# Designing a nanobody against an SH3b domain

How can a binder suit a surface where charged side chains, hydrogen-bonding groups and nonpolar patches lie side by side? That is the problem posed by the strands and loops of this site on an SH3b domain-containing protein from Desulfobacter hydrogenophilus.

Target sequence: MVVAPPTLIAAQQNNELRTVTCKGEVAVAADTLNVRSGPGMAFKVTNLAYKGENLKIYQESDGWIYVELPSGKLGWVDKKFTRNIDQSPVG

Starting nanobody: QVQLVESGGGLVQAGGTLKLSCAASGSTFDILEMAWYRQAPGKQRELVASIPNDGVTRYADSVKGRFTISKDNAENTLYLRMNSLKPEDTAVYYCKAVAVYGNDPAPYWGQGTQVTVSS

This is the structural model for those sequences.
């Protein structure tokens, strides 16, 4: 059985849940990576991510990706400070 | 602006225990992470342990299983409980907070507290 990709559940004001499916993972390439409330340098930093951490990707906007940290926290990071996880199945 | 004051350092024999404290005061709003660093003579300052505001604590391999970081949010105080101390743990221990003013984070450091472990 193929393992299903991780899925976010987000609540809306009307108590309706919606889901966004994980689109892949990246690793943090910078020593410290700012995690922001929105896709851009003008948005407040709300969390930090650290080199080597794997981030689950849920959305992308103009070079920014919406990610889930290992802690479960969500936010936007600049994609250029991440690297693709180039892992093949162990052969 | 965050001000950090460390205490609890001192001289202890190998195998002993110390508990370091770091009281945070001033504008403690939006602290994202607190951490302990140490610097031994002639060496670079190194991470000992960190605790993000909401997340997984992290430890240097050299202290894992012996040291415990914790935070009391009601008192804005960071702790480091150090068990099974070794002479190589001798260093000045620094408290660090990463806090946001405006949109971007900045680091804040305490003055350090000396820990000396005699063999």
């Amino acid at each position: 059985m193929v393992v299903a990709p991780p899925t976010l559940i987000a609540a809306q004001q009307n108590n309706e849940l919606r889901t966004v499916t994980c689109k892949g993972e990246v690793a943090v390439a910078a020593d410290t990576l700012n995690v922001r409330s929105g896709p851009g340098m003008a948005f407040k930093v709300t969390n930090l991510a650290y080199k080597g951490e794997n981030l689950k990707i849920y959305q992308e906007s103009d070079g920014w990706i919406y990610v889930e940290l290992p802690s479960g926290k969500l936010g936007w990071v600049d994609k250029k400070f991440t690297r693709n996880i180039d892992q093949s199945p162990v052969g | 602006q965050v001000q950090l004051v460390e205490s609890g350092g001192g001289l202890v024999q190998a195998g002993g225990t110390l508990k370091l404290s770091c009281a945070a005061s001033g504008s403690t709003f939006d602290i994202l992470e607190m951490a302990w660093y140490r610097q031994a003579p002639g060496k670079q300052r190194e991470l000992v342990a960190s605790i993000p505001n909401d997340g997984v604590t992290r430890y240097a391999d050299s202290v894992k299983g012996r040291f415990t970081i914790s935070k009391d949010n009601a008192e804005n105080t960071l702790y480091l409980r150090m068990n099974s101390l070794k002479p190589e743990d001798t260093a000045v221990y620094y408290c660090k907070a990463v806090a946001v003013y405006g949109n971007d984070p900045a680091p804040y450091w305490g003055q350090g507290t000396q820990v000396t472990v005699s063999s």

All structures and binding effects here come from computation, not measurement. Each step makes one change to the reference, the best nanobody so far.

1. Should Asp30Arg, in CDR1, be considered a downgrade from the reference? Yes, a predicted downgrade. Asp30 forms a salt bridge with target Lys44, whereas the variant cannot be placed reliably. Arginine presumably turns an attraction into a repulsion.

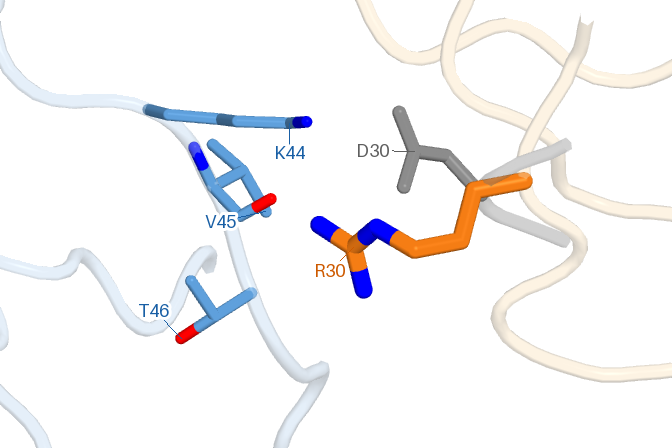
Asp30Arg is overlaid on the reference pose, with the old side chain gray, the new one orange, and target Lys44, Val45 and Thr46 blue. In every panel, a dashed line is a polar contact in that particular model; some don't hold up in repeat predictions, and the text doesn't count them.

2. In the model, does Leu32Tyr, in CDR1, tighten or loosen the complex? It loosens it. Leu32 rests against target Thr46 and Leu48, and no dependable pose emerges with tyrosine. The larger ring may not fit this patch.

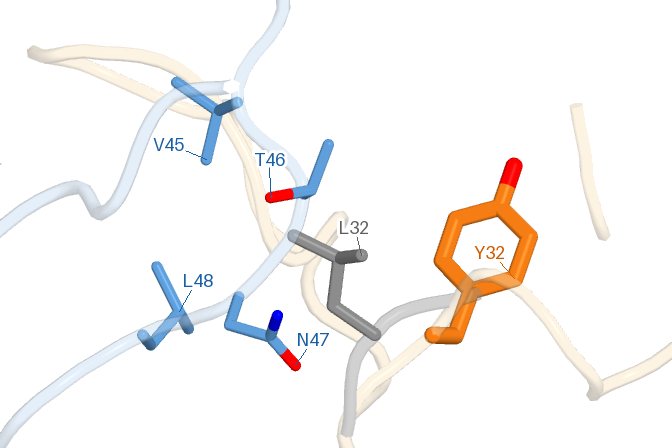
Leu32Tyr is overlaid on the reference pose near target Thr46 and Leu48.

3. Would one expect Pro105Gly, in CDR3, to bind less well than the reference? Yes, weaker binding is expected. Pro105 lies against target Asn34 and Val45, while the variant's placement is uncertain. Glycine probably gives up both packing and loop rigidity.

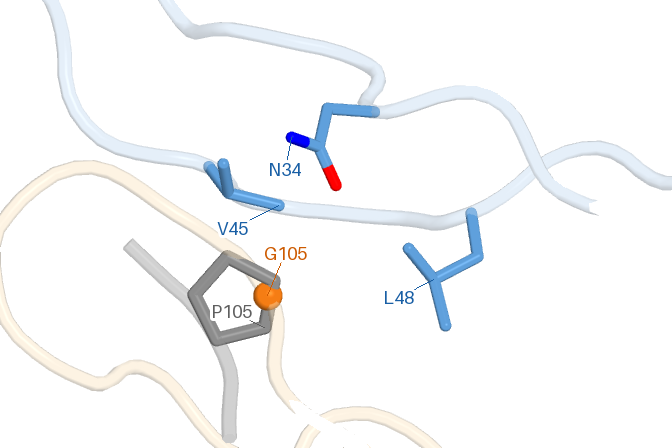
Pro105Gly is shown with target Asn34, Val45 and Leu48.

4. Is Asp30Glu a downgrade? Yes, it is predicted to be. Aspartate pairs with target Lys44, but glutamate yields no trustworthy pose despite its identical charge. This suggests that side-chain length matters too.

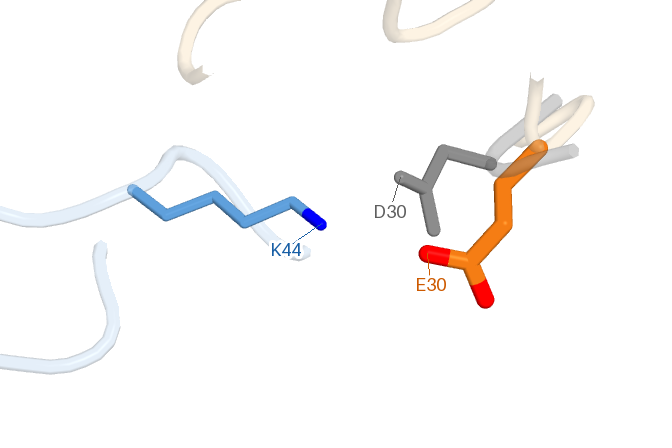
Asp30Glu is overlaid on the reference pose beside target Lys44.

5. Does Asp104Gln, in CDR3, tighten or loosen the modelled complex? It loosens it. Asp104 makes a salt bridge with target Arg36, and the variant has no clear binding arrangement. Neutral glutamine cannot form that ion pair, which likely explains the loss.

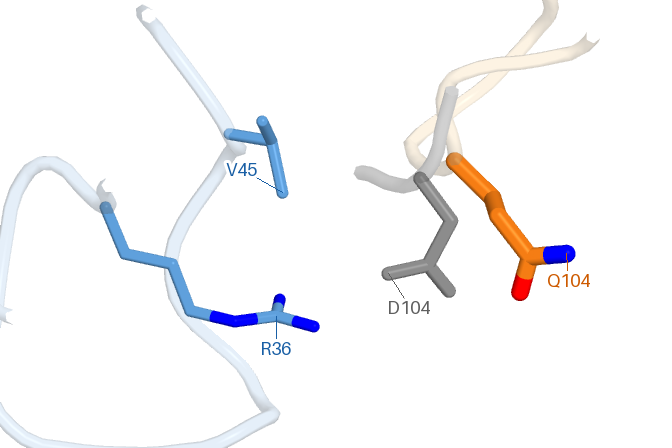
Asp104Gln is overlaid on the reference pose near target Arg36 and Val45.

6. Is Pro52Asn, in CDR2, expected to bind less well than the reference? No, better binding is predicted, and the variant becomes the reference. Proline has no consistent target contact, while asparagine just brushes target Tyr50. So faint a contact explains little, though removing proline may let the loop adjust.

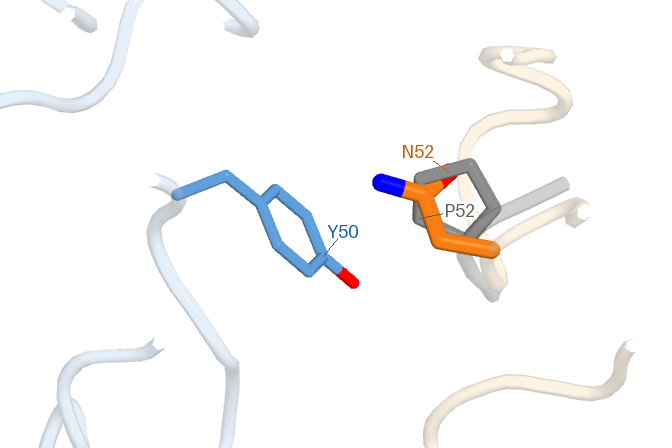
Pro52Asn is shown with target Tyr50.

7. Should Asn53Phe, in CDR2, count as a downgrade? Yes, a large predicted one. Asn53 only grazes target Lys73, yet phenylalanine leaves the pose unresolved. That light contact does not account for the loss; perhaps the ring lacks room.

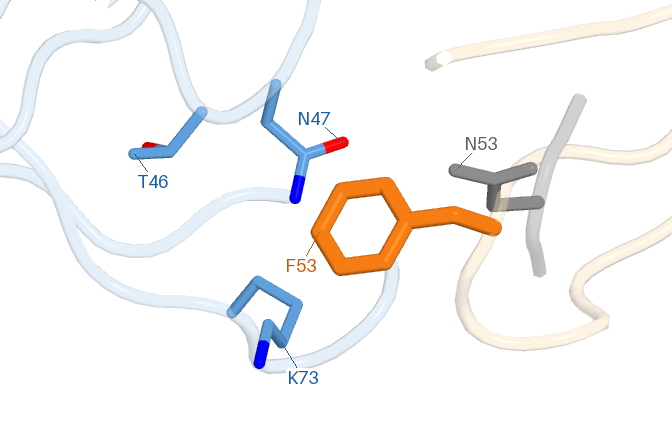
Asn53Phe is shown with target Thr46, Asn47 and Lys73.

8. Does Pro105Ser tighten or loosen the computed complex? It loosens it. Serine trades packing against target Asn34 and Val45 for a hydrogen bond to Asn34. Binder Asn52, Arg58 and Asn103 gain contacts with target Tyr50, Asp31 and Arg36, respectively. However, binder Asp30 loses its salt bridge to target Lys44, and binder Val100 leaves target Val45. The losses apparently outweigh the gains.

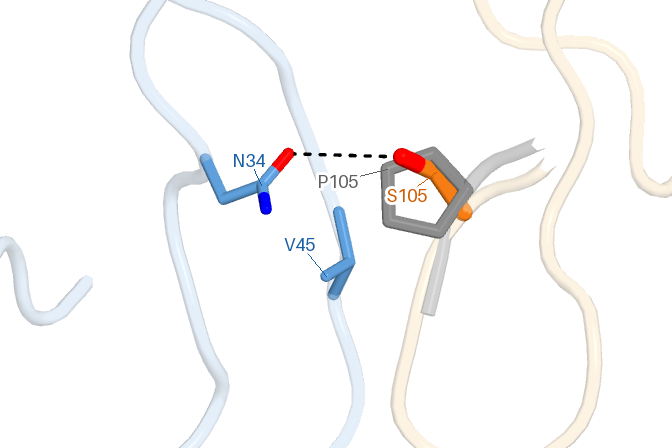
Pro105Ser is shown with target Asn34 and Val45.

9. Would one expect Asn103Val, in CDR3, to bind less well? No, stronger binding is expected, and the change is kept. Asparagine hydrogen-bonds to the backbone of target Ala42 and lies against Phe43 and Lys44. Valine instead packs against Ala42, preserving the backbone-to-backbone hydrogen bond with target Val45, while binder Asn52 settles onto target Tyr50. Valine's preference for extended backbones may support the pairing with Val45.

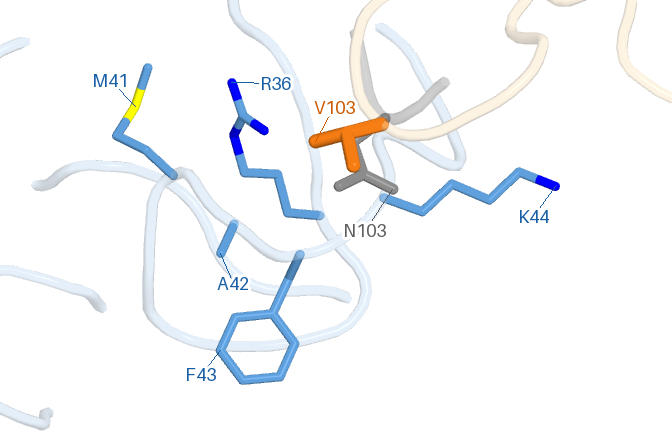
Asn103Val is shown with target Ala42, Phe43 and Lys44.

10. Is Pro105Ala a downgrade from the reference? Yes, a severe one in the model. Proline's packing against target Asn34 and Val45 shrinks to a glancing contact with Val45. Binder Val98 gains contact with target Leu48, but binder Asn52 and Val103 lose their packing against target Tyr50 and Ala42. Like glycine and serine, alanine seems unable to replace the ring's shape and stiffness.

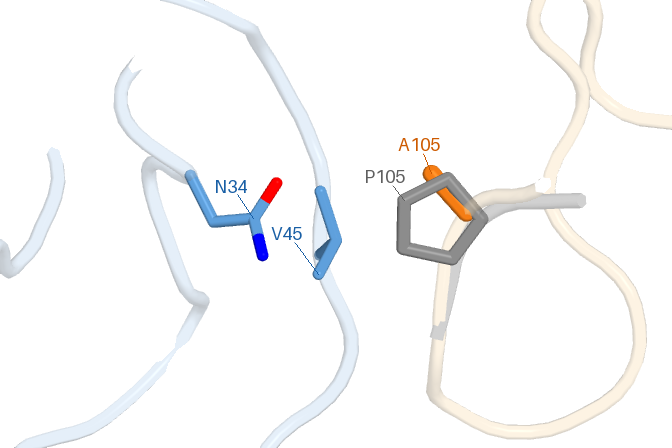
Pro105Ala is shown with target Asn34 and Val45.

11. In the model, does Tyr101Val, in CDR3, tighten or loosen the complex? It loosens it. Neither residue keeps contact with the target, although binder Arg58 stops packing against target Tyr50. Direct contacts leave this result unexplained.

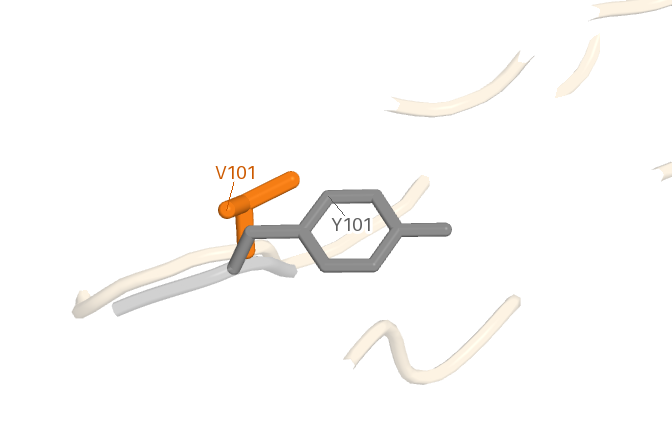
Tyr101Val is shown with no target residue close enough to draw.

12. Is weaker binding expected from Val100Tyr, in CDR3? Yes, much weaker binding is predicted. Val100 nestles against target Lys44 and Val45, whereas the variant finds no reliable placement. Tyrosine is plausibly too bulky here.

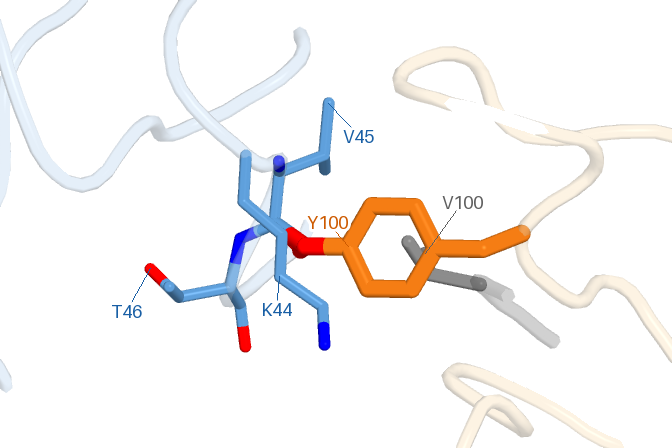
Val100Tyr is shown with target Lys44, Val45 and Thr46.

13. Should Arg58Lys, in CDR2, be considered a downgrade? Yes, a predicted downgrade. Arg58, initially paired with target Glu53, now forms a salt bridge with target Asp31 and leans on Tyr50. Lysine keeps only the Tyr50 contact, and binder Asn52 loses its packing there. Arginine's longer reach and broad charged group may be what the bridge requires.

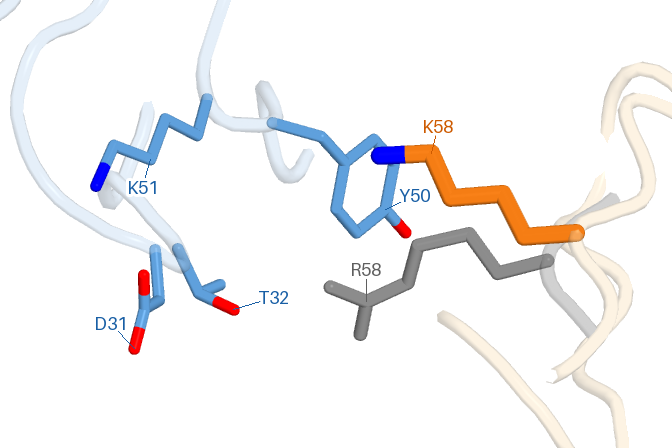
Arg58Lys is shown with target Asp31 and Tyr50.

14. Does Asp54Leu, in CDR2, tighten or loosen the modelled complex? It tightens it, giving a new reference. Aspartate lies against target Ser71 and Lys73, with a hydrogen bond to the first and a salt bridge to the second. Leucine instead packs against target Asn47 and Lys73. Binder Asn53 gains hydrogen bonds to target Asn47 and the Thr46 backbone, and binder Leu32 reaches target Val45. This closer fit may be worth more than the ion pair.

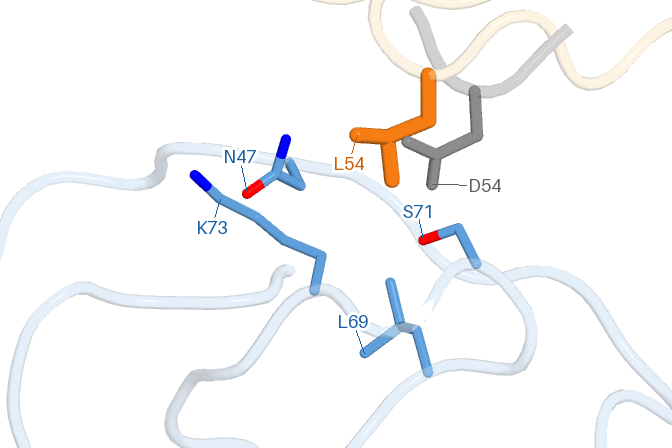
Asp54Leu is shown with target Asn47, Leu69, Ser71 and Lys73.

15. Would one expect Val100Asp to bind less well? Yes, far weaker binding is expected. Valine rests against target Lys44, and aspartate gives no convincing pose despite its complementary charge. Together with the tyrosine result, this suggests a need for compact, nonpolar packing.

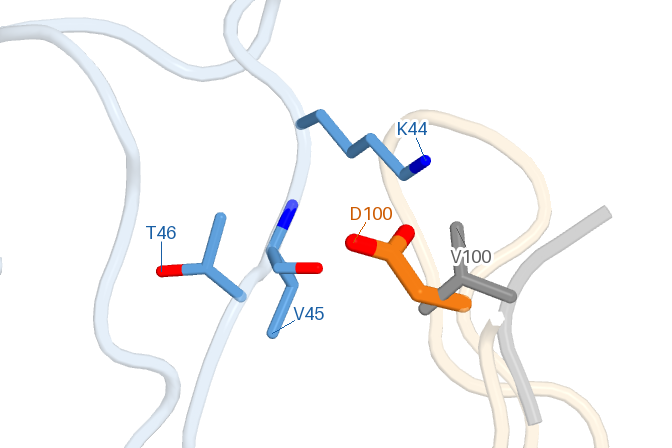
Val100Asp is overlaid on the reference pose near target Lys44, Val45 and Thr46.

16. Is Val98Leu, in CDR3, a downgrade? No, it is a predicted upgrade and is carried forward. Val98 has no stable target contact in this reference, while leucine lightly touches target Leu48. Binder Glu33 also loses its packing against target Tyr50. Extra nonpolar reach may help, but these contacts hardly explain the gain.

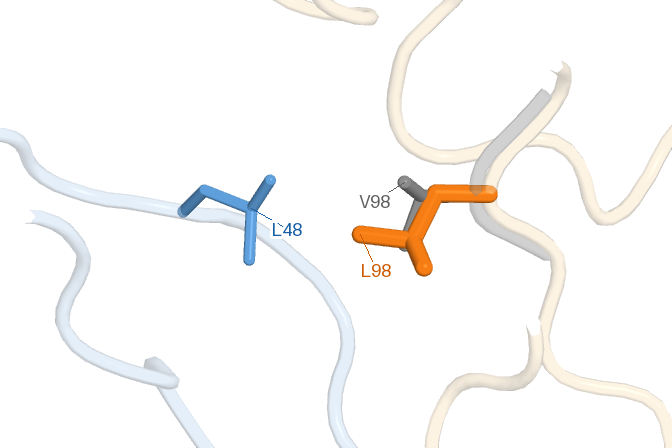
Val98Leu is shown with target Leu48.

17. Does Thr57Arg, in CDR2, tighten or loosen the complex? Neither; modelled binding is about the same, and the reference stands. Neither side chain engages the target consistently, which probably explains the tolerance.

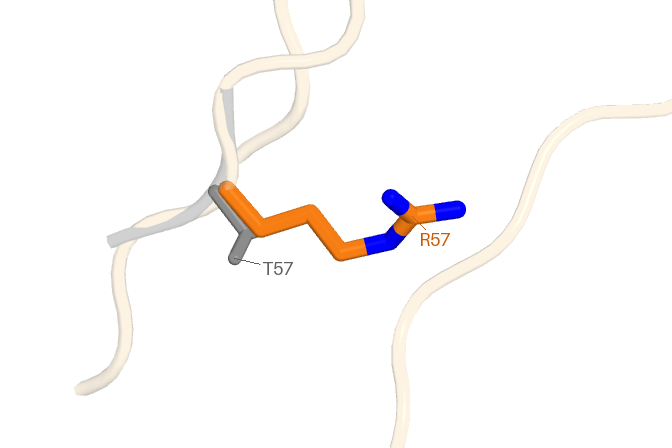
Thr57Arg is shown with no target residue close enough to draw.

18. Is Gly55Glu, in CDR2, expected to bind less well? No, comparable binding is predicted, so the reference stays. Glutamate, like glycine, makes no lasting target contact, and its charge presumably remains in solvent.

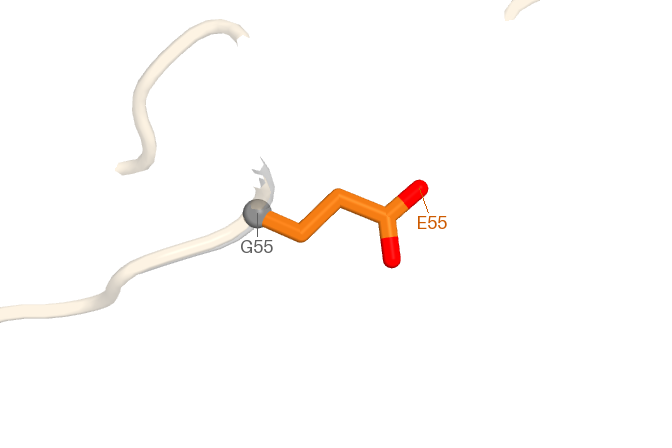
Gly55Glu is shown with no target residue close enough to draw.

The best design overall is Pro52Asn + Asp54Leu + Val98Leu + Asn103Val. It is predicted to bind far better than the starting nanobody, and its interface is modelled with confidence.

Final sequence: QVQLVESGGGLVQAGGTLKLSCAASGSTFDILEMAWYRQAPGKQRELVASINNLGVTRYADSVKGRFTISKDNAENTLYLRMNSLKPEDTAVYYCKALAVYGVDPAPYWGQGTQVTVSS

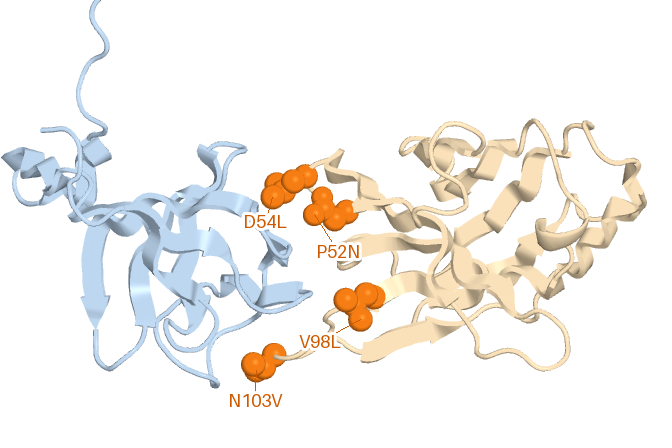
The final complex shows the target in pale blue and the binder in pale orange, with changed side chains as orange spheres.

What does this target want from a binder? The predictions favor three salt bridges: binder Asp30 with target Lys44, binder Asp104 with target Arg36, and binder Arg58 with target Asp31. Charge alone seems insufficient, since glutamate at 30 and lysine at 58 both fall short.

They also favor nonaromatic, nonpolar side chains along the target stretch from Ala42 to Leu48: leucine at binder positions 32, 54 and 98, valine at 100 and 103, and proline at 105. Hydrogen bonds complete the modelled interface, joining binder Glu33 and Asn52 to target Tyr50, binder Asn53 to target Thr46 and Asn47, and the backbone of binder Val103 to that of target Val45.

In the binder, the predictions argue against aromatic rings at 32, 53 and 100, a negative charge at 100, reversing the charge at 30 or removing it at 104, and small substitutes for Pro105. Positions 55 and 57 tolerate the changes tried, but tyrosine is favored over valine at 101, so a residue without steady target contact is not necessarily free to change.